# Antibody Fv variants against an Enterobacterales contact-dependent growth inhibition immunity protein

The target is a contact-dependent growth inhibition system immunity protein from Enterobacterales.

Target sequence: MTTFNTLLKAKHIEYKPNNRSSLDEWFTSILDKPINELSISDISRSIRQDVFLEYVLPRAEFFLKDDPFAGDYDGQLLYDISMLTKEQALPVLNILERISVYLSQLDRCDLDSQSIEYIGKISKISCG

Starting Fv, with heavy chain (HC) and light chain (LC) each numbered sequentially: VH: QVQLQESGPGLVKPSQTLSLTCSFSGFSLATDNGLVGWIRQPSGKGLEWLAHIRQLNLIVYNPSLKSRLTISKDTSKNQVSLKITSVTAADTAVYFCARSLGSNISFDSWGQGTLVTVSS VL: DIQMTQSTSSLSASVGDRVTITCRASQSISGYVNWYQQKPGKAVKLLIYWGSNLQSGVPSRFSGSGSGTDYTLTISSLQQEDFATYFCQQSRSSPLTFGQGTKLEIK

In silico complex, binder last:
């Protein structure tokens, strides 16, 4: 069962939480959850924290295929992906390209202007 | 704009603990997803990566040295520290700290380095 | 552990020459290679990251290429300021490892 904790161990990464940090409280709470059971909120926050994007982005893709507005609020997951930097995106360009191709096929009549903007940013990032 | 500077003791006696501090500006481990690492270079030799740390307190150590290394950060001071216990002459080197912008390591900004000599 | 080997420790060249510096990984690193320049008394400088990406502020005469286990740094027209030691480094897996360096000297 693949979890963030099994990935940390496999990559020899030590985690030393700060006991007063809400960020560490969150990360500790999800360490042993199977990645395929992580919530939309957990996936969204994992993207913002640049944590195991190779495993997180396929889950984000799964949620976006079910609902392009997925998130704690409409558009959150699209926004999170759209904010990845070039350096963050480089190792996962193949996954981002796949997501971008899917998003480009959506009917523009079903999208608001903000989502169209995010999709455009994702397309730009996926080209490297 | 990104600047890193190492400080260390210069001279350390064998069996003592070597303590190094990296002070940096132009980025923050409190708000940026970057990391700071330590690399050393013995005189006339190659570069050896020692450890790195990022915002989430995810730490990676060189396994050949792991039992002697401790890396930590103080985000309010923009500092990263490294301790090496039980030093020997083999630990004599120039010590660099360096920053990488993401979890995929490319050290895009380096300090000038600080020489540490281990001698009785 | 992934070992990085720079088979040439020292290379002599003249200003204007095309120079290639090679680096071999002990196993496939899928383009996770960075190239650095080191001069005495100066901070180490990143030139190329992730195989072929030119770092901001680095002259376009520098380029990186390769795949699998074999990677090269190329200087298309050597300048006086390019005489330095060059290191490759893999970031595919921990521990992060560097090549032993190639010193580029004036012929």
């Amino acid at each position: 069962m693949t979890t963030f904790n099994t990935l940390l161990k496999a990559k020899h990464i030590e985690y030393k939480p700060n006991n007063r940090s809400s960020l560490d409280e969150w990360f500790t709470s999800i360490l042993d959850k199977p990645i395929n059971e992580l919530s939309i909120s957990d996936i969204s926050r994992s993207i913002r924290q640049d944590v195991f994007l190779e495993y997180v982005l396929p889950r984000a893709e799964f949620f976006l295929k079910d609902d392009p507005f997925a998130g704690d609020y409409d558009g959150q997951l699209l926004y999170d992906i759209s904010m990845l930097t070039k350096e963050q995106a480089l190792p996962v360009l193949n996954i981002l390209e796949r997501i971008s191709v899917y998003l480009s096929q959506l009917d523009r009549c079903d999208l608001d202007s903000q989502s169209i903007e995010y999709i455009g940013k994702i397309s730009k990032i996926s080209c490297g | 704009q990104v600047q890193l500077q190492e400080s260390g003791p210069g001279l350390v006696k064998p069996s003592q603990t070597l303590s190094l501090t990296c002070s940096f500006s132009g980025f923050s481990l409190a708000t940026d997803n970057g990391l700071v690492g330590w690399i050393r270079q013995p005189s006339g030799k190659g570069l050896e990566w020692l450890a790195h740390i990022r915002q989430l307190n995810l730490i990676v150590y060189n396994p050949s040295l792991k039992s002697r290394l401790t890396i930590s950060k103080d985000t309010s001071k923009n500092q990263v520290s490294l301790k090496i216990t039980s030093v020997t002459a083999a630990d004599t080197a120039v010590y660099f700290c360096a920053r990488s912008l993401g979890s995929n390591i490319s050290f895009d900004s380096w300090g000038q380095g600080t020489l540490v000599t281990v001698s009785s | 552990d992934i070992q990085m080997t720079q088979s040439t420790s020292s290379l002599s060249a003249s200003v204007g020459d095309r120079v290639t510096i090679t680096c071999r990984a002990s196993q496939s690193i899928s383009g996770y290679v960075n190239w650095y320049q080191q001069k005495p008394g100066k901070a180490v400088k990143l030139l190329i990251y992730w195989g072929s990406n030119l770092q901001s502020g680095v002259p376009s005469r520098f380029s990186g290429s390769g795949s699998g286990t074999d990677y090269t740094l190329t200087i298309s027209s050597l300048q006086q300021e390019d005489f330095a030691t060059y290191f490759c480094q893999q970031s595919r897996s921990s521990p992060l490892t560097f090549g032993q360096g190639t010193k580029l000297e004036i012929k």

All structures and binding effects described here come from prediction rather than measurement.

## The heavy-chain loops CDR-H2 and CDR-H3

The first mutant combines HC Y61W in CDR-H2 with HC N104R in CDR-H3, and is predicted to fall far short of the baseline, here the starting Fv. HC Trp61 lies against target Glu14, as the tyrosine does, and adds a hydrogen bond to it. HC Arg104 largely gives up the asparagine's packing on target Pro91, while HC Leu58 gains contact with target Phe27. These modest shifts do not explain so large a drop, and neither replacement is kept.

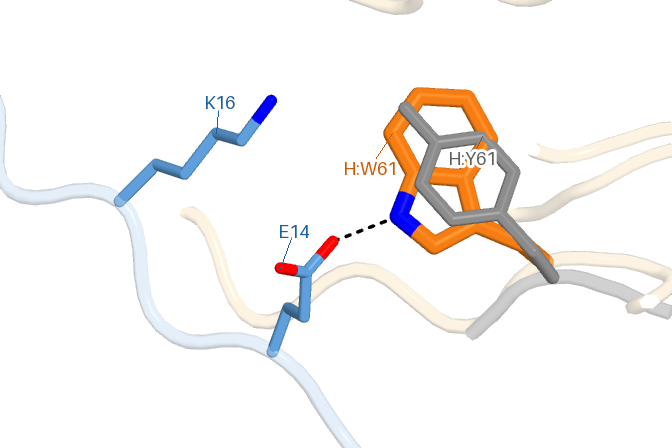
HC Y61W beside target Glu14 and Lys16, with the old side chain in gray, the new one in orange and target residues in blue. Here and below, any dashes link polar atoms that lie close in one sampled model; some don't hold up in repeat predictions, and the text doesn't count them.

The CDR-H2 mutant HC R54Y is classed as reducing predicted affinity. HC Arg54 donates hydrogen bonds to the backbone of target Gln49 and Asp50, whereas tyrosine finds no stable partner. HC Asn57 also loses its side-chain contacts with target Lys16, and HC Asn104 leaves target Pro91. The cost may come from shedding these interactions with nothing gained in return. The baseline stands.

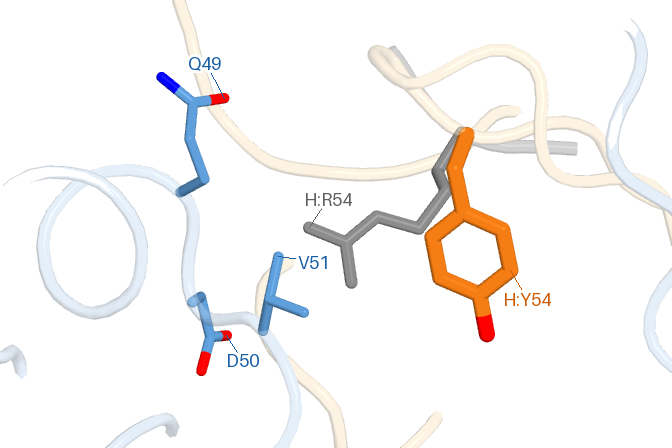
HC R54Y with target Gln49, Asp50 and Val51.

With HC L101Y in CDR-H3, the Fv is expected to bind about as tightly as the baseline. The leucine only grazes target Glu87, and the larger tyrosine ring rests against it. That extra contact apparently adds little at this position, and the replacement is not carried forward.

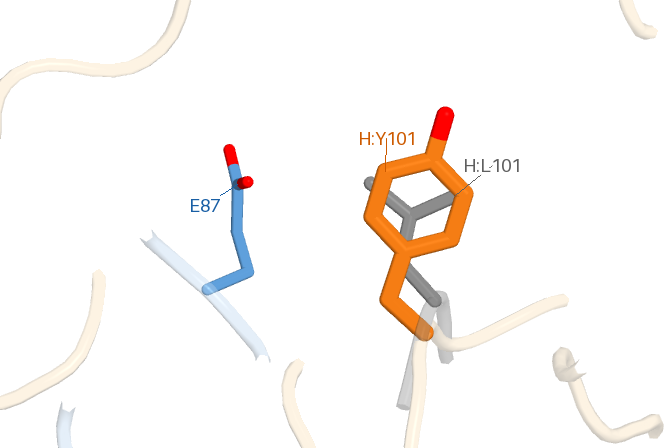
HC L101Y next to target Glu87.

Pairing HC R54Y with HC S103R in CDR-H3 yields a mutant modelled to grip the target less firmly than the baseline. HC Arg103 retains the serine's main-chain hydrogen bond to target Asp50, packs against that residue, and bonds to the backbone of target Gln49 and Asp50, the former partners of HC Arg54. HC Tyr54 again has no lasting contact, and the HC Asn57 side chain again releases target Lys16. Supplying similar hydrogen bonds from another loop seems insufficient to offset the tyrosine, and the pair is set aside.

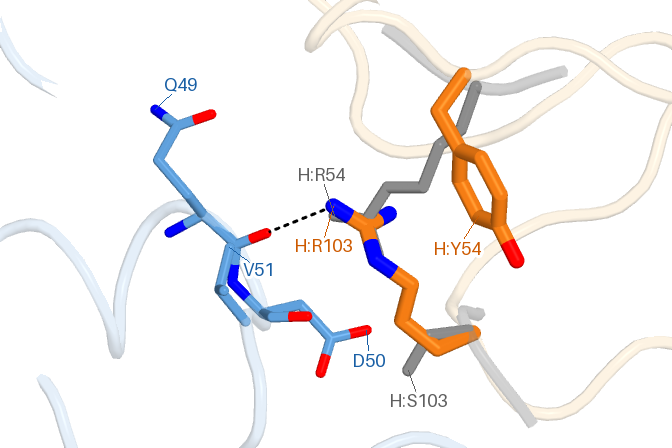
HC S103R and HC R54Y around target Gln49, Asp50 and Val51.

## Heavy- and light-chain contacts around target Gln49 and Leu90

For HC R54N together with LC N53Y in CDR-L2, predicted binding is up. LC Asn53 scarcely reaches target Lys86 and Leu90, but tyrosine packs against both and hydrogen-bonds to the backbone of target Gly128. A ring tipped with a hydroxyl suits this mix of aliphatic side chains and exposed main chain.

HC Asn54 forfeits the arginine's hydrogen bonds, and HC Asn57 loses side-chain contact with target Lys16. This time, however, HC Gln55 bonds to the backbone and side chain of target Gln49, and HC Leu56 meets target Val51. The small asparagine may let its neighbours settle closer, although neither replacement can be credited alone. Both enter the baseline.

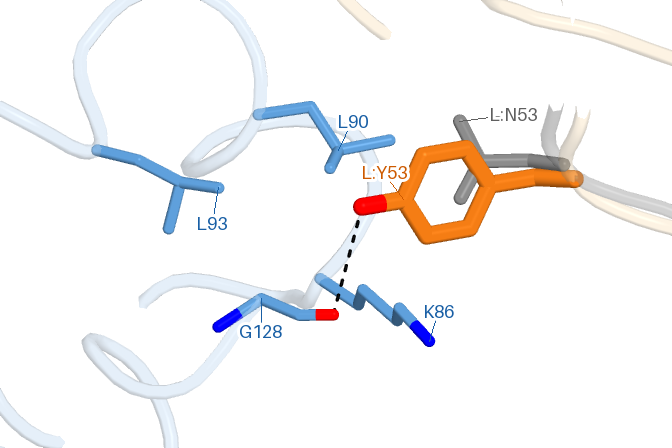
LC N53Y among target Lys86, Leu90, Leu93 and Gly128.

Following HC G102W in CDR-H3, the Fv is predicted to bind more strongly than the new baseline. Glycine, lacking a side chain, makes only marginal contact with target Asp50 and Glu87. Tryptophan spreads across both, as well as target Thr85 and Gln88. Hydrogen bonds also form from HC Ser103 to target Asp50 and from HC Ser106 to target Glu87, though LC Tyr53 slips off target Lys86. The broad indole probably fills vacant space and steadies the loop against its polar partners. This mutant becomes the baseline.

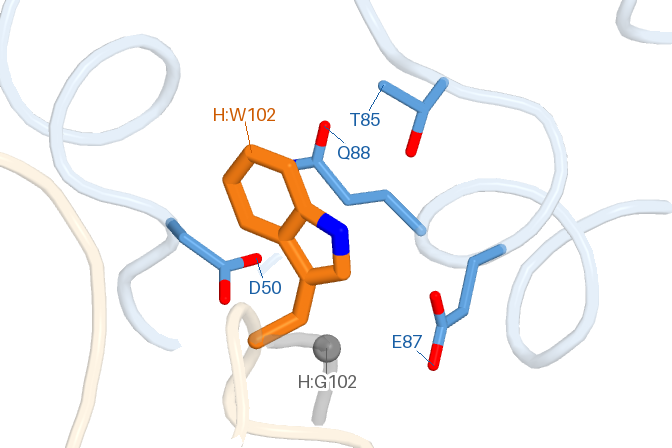
HC G102W with target Asp50, Thr85, Glu87 and Gln88.

## The hydrophobic patch and the Asp50 region

The CDR-H2 replacement HC L58I is computed to underperform the baseline by a wide margin. HC Leu58 sits in a hydrophobic patch formed by target Leu8, Ile13, Tyr15 and Phe27. The mutant cannot be placed reliably on the target, so its contacts are unknown. Isoleucine branches closer to the backbone and may fit poorly, but this explanation is tentative. Leucine stays.

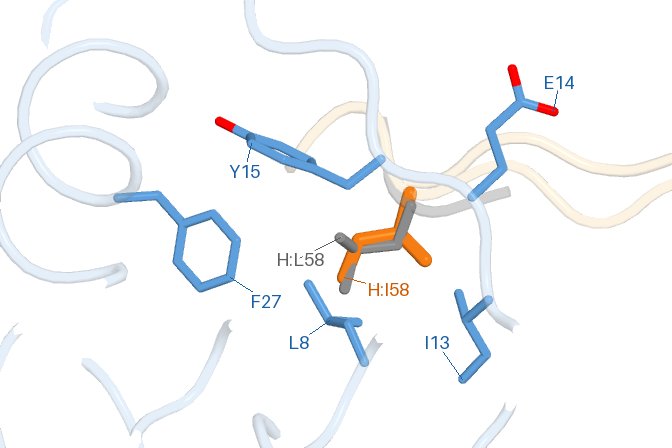
HC L58I with target Leu8, Ile13, Glu14, Tyr15 and Phe27.

The mutant carrying HC N33H in CDR-H1 and HC S103E is classed as affinity-reducing in the predictions. HC Asn33 bonds to the backbone of target Arg48 and lies against Gln49, contacts that histidine trades for packing on target Asp50. HC Glu103 keeps the main-chain bond to target Asp50, but its side chain bonds to the backbone of target Phe52 instead. HC Asn104 loses a hydrogen bond to the backbone of target Glu87. Lost bonds or a carboxylate near an acidic residue could be responsible, and neither replacement is retained.

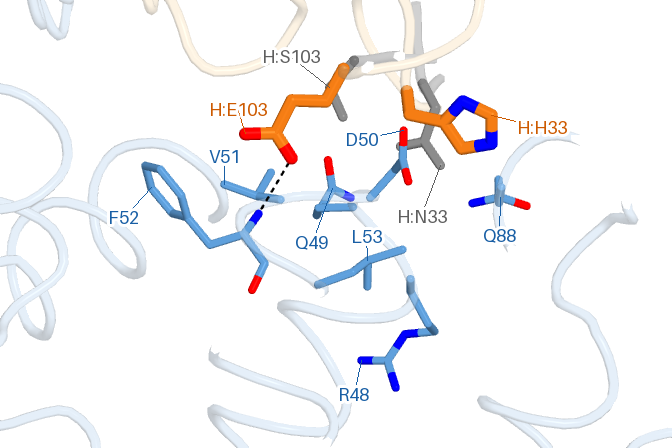
HC N33H and HC S103E near target Arg48, Gln49, Asp50 and Phe52.

## The target's Glu14–Lys16 segment and accompanying sites

With HC I59R in CDR-H2 and LC Y49N in the framework, modelled binding is much like that of the baseline. HC Arg59 preserves the backbone pairing with target Glu14, but puts a positive charge near target Lys16, where isoleucine provides packing. LC Asn49 keeps little of the tyrosine's contact with target Glu87.

Elsewhere, HC Asn57 loses hydrogen bonds to target Lys16 and Asp24, as does HC Ser106 to target Glu87. New packing of HC Ser103 on target Leu53, and of LC Tyr53 on target Lys86 and Glu87, may compensate. The baseline is unchanged.

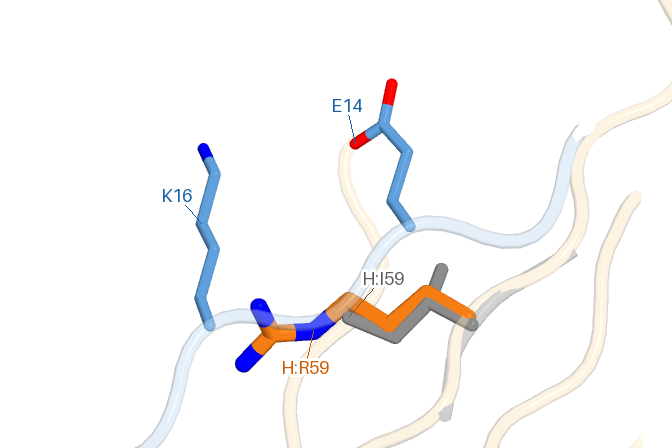
HC I59R beside target Glu14 and Lys16.

Combining HC I59T with LC Y32V in CDR-L1 yields a mutant expected to hold the target about as firmly as the baseline. HC Thr59 maintains the backbone pairing with target Glu14 but no longer packs against Lys16, and LC Val32 loses the tyrosine's faint contact with target Pro91. The same HC Asn57 and HC Ser106 hydrogen bonds disappear as in the preceding mutant. Both results suggest that HC position 59 contributes mainly through its backbone. Neither replacement is adopted.

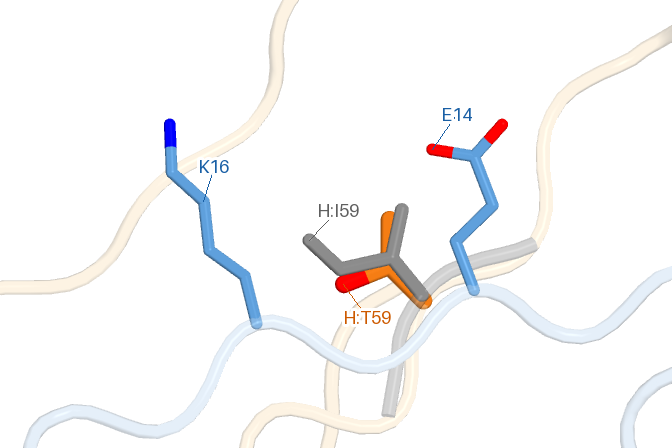
HC I59T beside target Glu14 and Lys16.

For HC Y61H with HC S103T, predicted binding is essentially flat. Histidine retains only a trace of the tyrosine's packing on target Glu14, and the salt bridge from framework residue HC Lys66 to that glutamate is lost. HC Thr103 keeps the serine's hydrogen bonds to target Asp50, also bonds to its backbone, and packs against target Leu53 and Gln88. A gain at one site may cancel a loss at the other, or both may be minor. The baseline stays as it is.

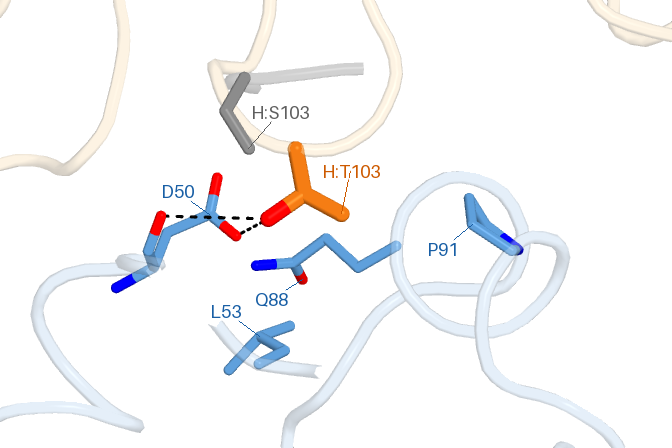
HC S103T with target Asp50, Leu53, Gln88 and Pro91.

After HC N57T in CDR-H2, the Fv is computed to bind about as strongly as before. In the current baseline, HC Asn57 pairs with the backbone of target Lys16, packs against that residue and hydrogen-bonds to target Asp24. Threonine preserves the Lys16 contacts but drops the Asp24 bond, and HC Leu58 loses contact with target Phe27. The lost interactions appear dispensable here, but the replacement offers no advantage and is not kept.

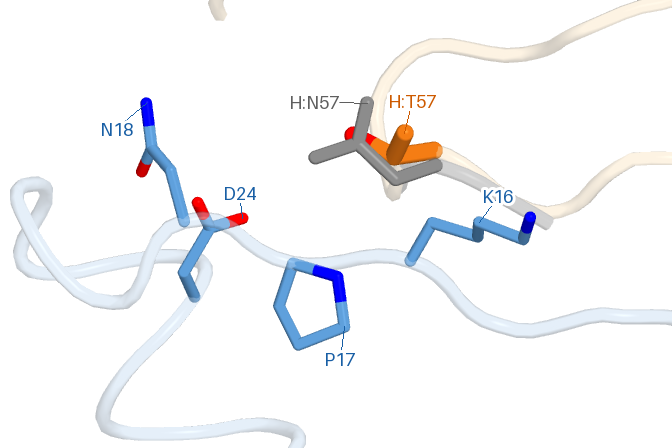
HC N57T with target Lys16, Pro17, Asn18 and Asp24.

## Heavy-chain loops at the acidic and hydrophobic surfaces

The mutant with HC N33D and HC N104R is predicted to perform far below the baseline. HC Asp33 gives up the asparagine's contacts with target Arg48 and Gln49. It bonds to target Gln88 but presses a negative charge against target Asp50. HC Arg104 packs against target Glu87 and forms a salt bridge with it, at the expense of the asparagine's bond to that residue's backbone and its packing on target Pro91. Charge repulsion is a plausible cause, yet HC N104R also appears in the first mutant, so either replacement may contribute. Both are discarded.

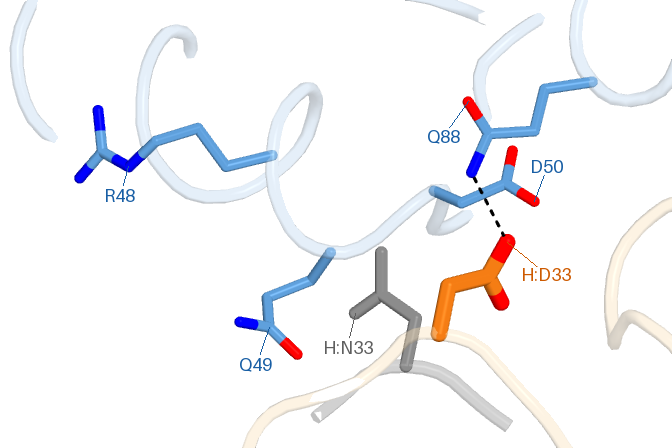
HC N33D with target Arg48, Gln49, Asp50 and Gln88.

The mutant HC W102P is classed as lowering predicted affinity. Proline still meets target Asp50, but lacks the tryptophan's reach to target Thr85, Glu87 and Gln88. Its compact ring probably covers too little of this surface and may also constrain the loop. Tryptophan is retained.

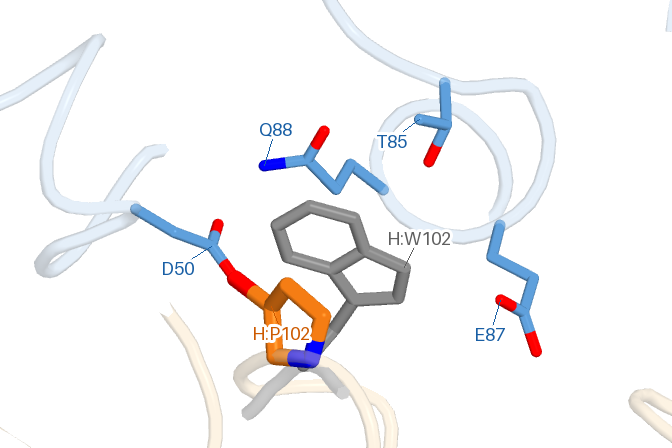
HC W102P with target Asp50, Thr85, Glu87 and Gln88.

With HC W102M, the Fv is expected to bind more loosely than the baseline. Of the tryptophan's partners, methionine keeps only target Glu87, and HC Asn104 loses its contacts with target Glu87 and Pro91. A flexible hydrophobic chain seems a poor substitute for a wide, flat ring, and the baseline holds.

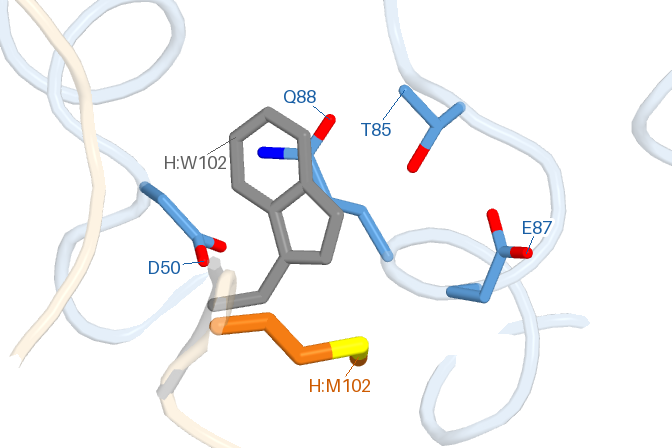
HC W102M with target Asp50, Thr85, Glu87 and Gln88.

Combining HC T31Y in CDR-H1 with HC L58Y yields a mutant modelled to grip far less firmly than the baseline. HC position 31 only brushes target Gln49 with either side chain, and HC Tyr58 contacts target Leu8, Ile13, Tyr15 and Phe27, just as leucine does. The contacts therefore leave the drop unexplained. A larger ring with a polar hydroxyl may sit badly in the hydrophobic patch, but its effect is not isolated. Neither replacement is kept.

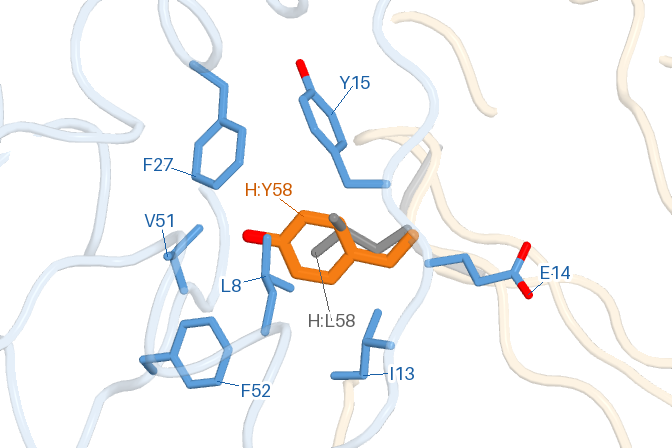
HC L58Y among target Leu8, Ile13, Tyr15, Phe27, Val51 and Phe52.

## The interface as a whole

The best design carries HC R54N, HC G102W and LC N53Y. It is predicted to bind far better than the starting Fv, and its interface is modelled with confidence.

Final sequence: VH: QVQLQESGPGLVKPSQTLSLTCSFSGFSLATDNGLVGWIRQPSGKGLEWLAHINQLNLIVYNPSLKSRLTISKDTSKNQVSLKITSVTAADTAVYFCARSLWSNISFDSWGQGTLVTVSS VL: DIQMTQSTSSLSASVGDRVTITCRASQSISGYVNWYQQKPGKAVKLLIYWGSYLQSGVPSRFSGSGSGTDYTLTISSLQQEDFATYFCQQSRSSPLTFGQGTKLEIK

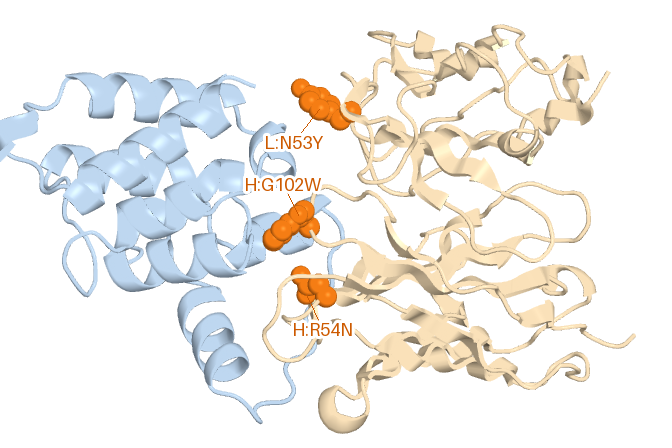
The final complex, with the target in pale blue, the Fv in pale orange and side chains that differ from the start as orange spheres.

In CDR-H2, the predictions favor leucine at HC position 58 against target Leu8, Ile13, Tyr15 and Phe27, flanked by hydrophobic HC Leu56 and HC Val60. HC positions 57 and 59 pair with the backbone of target Lys16 and Glu14 and tolerate the side chains tried.

In CDR-H3, they favor a broad aromatic residue, tryptophan, at HC position 102, spanning target Asp50, Thr85, Glu87 and Gln88. Small, neutral hydrogen-bonding residues suit the surrounding polar surface: HC Asn33, HC Asn104 and serine or threonine at HC position 103. Tyrosine at LC position 53, joining LC Trp50 on target Leu90, is favored in combination with asparagine at HC position 54.

The predictions disfavor isoleucine at HC position 58, tyrosine at HC position 54, and proline or methionine at HC position 102. Acidic residues near target Asp50, HC N104R and HC L58Y also warrant caution, although that evidence comes only from paired replacements.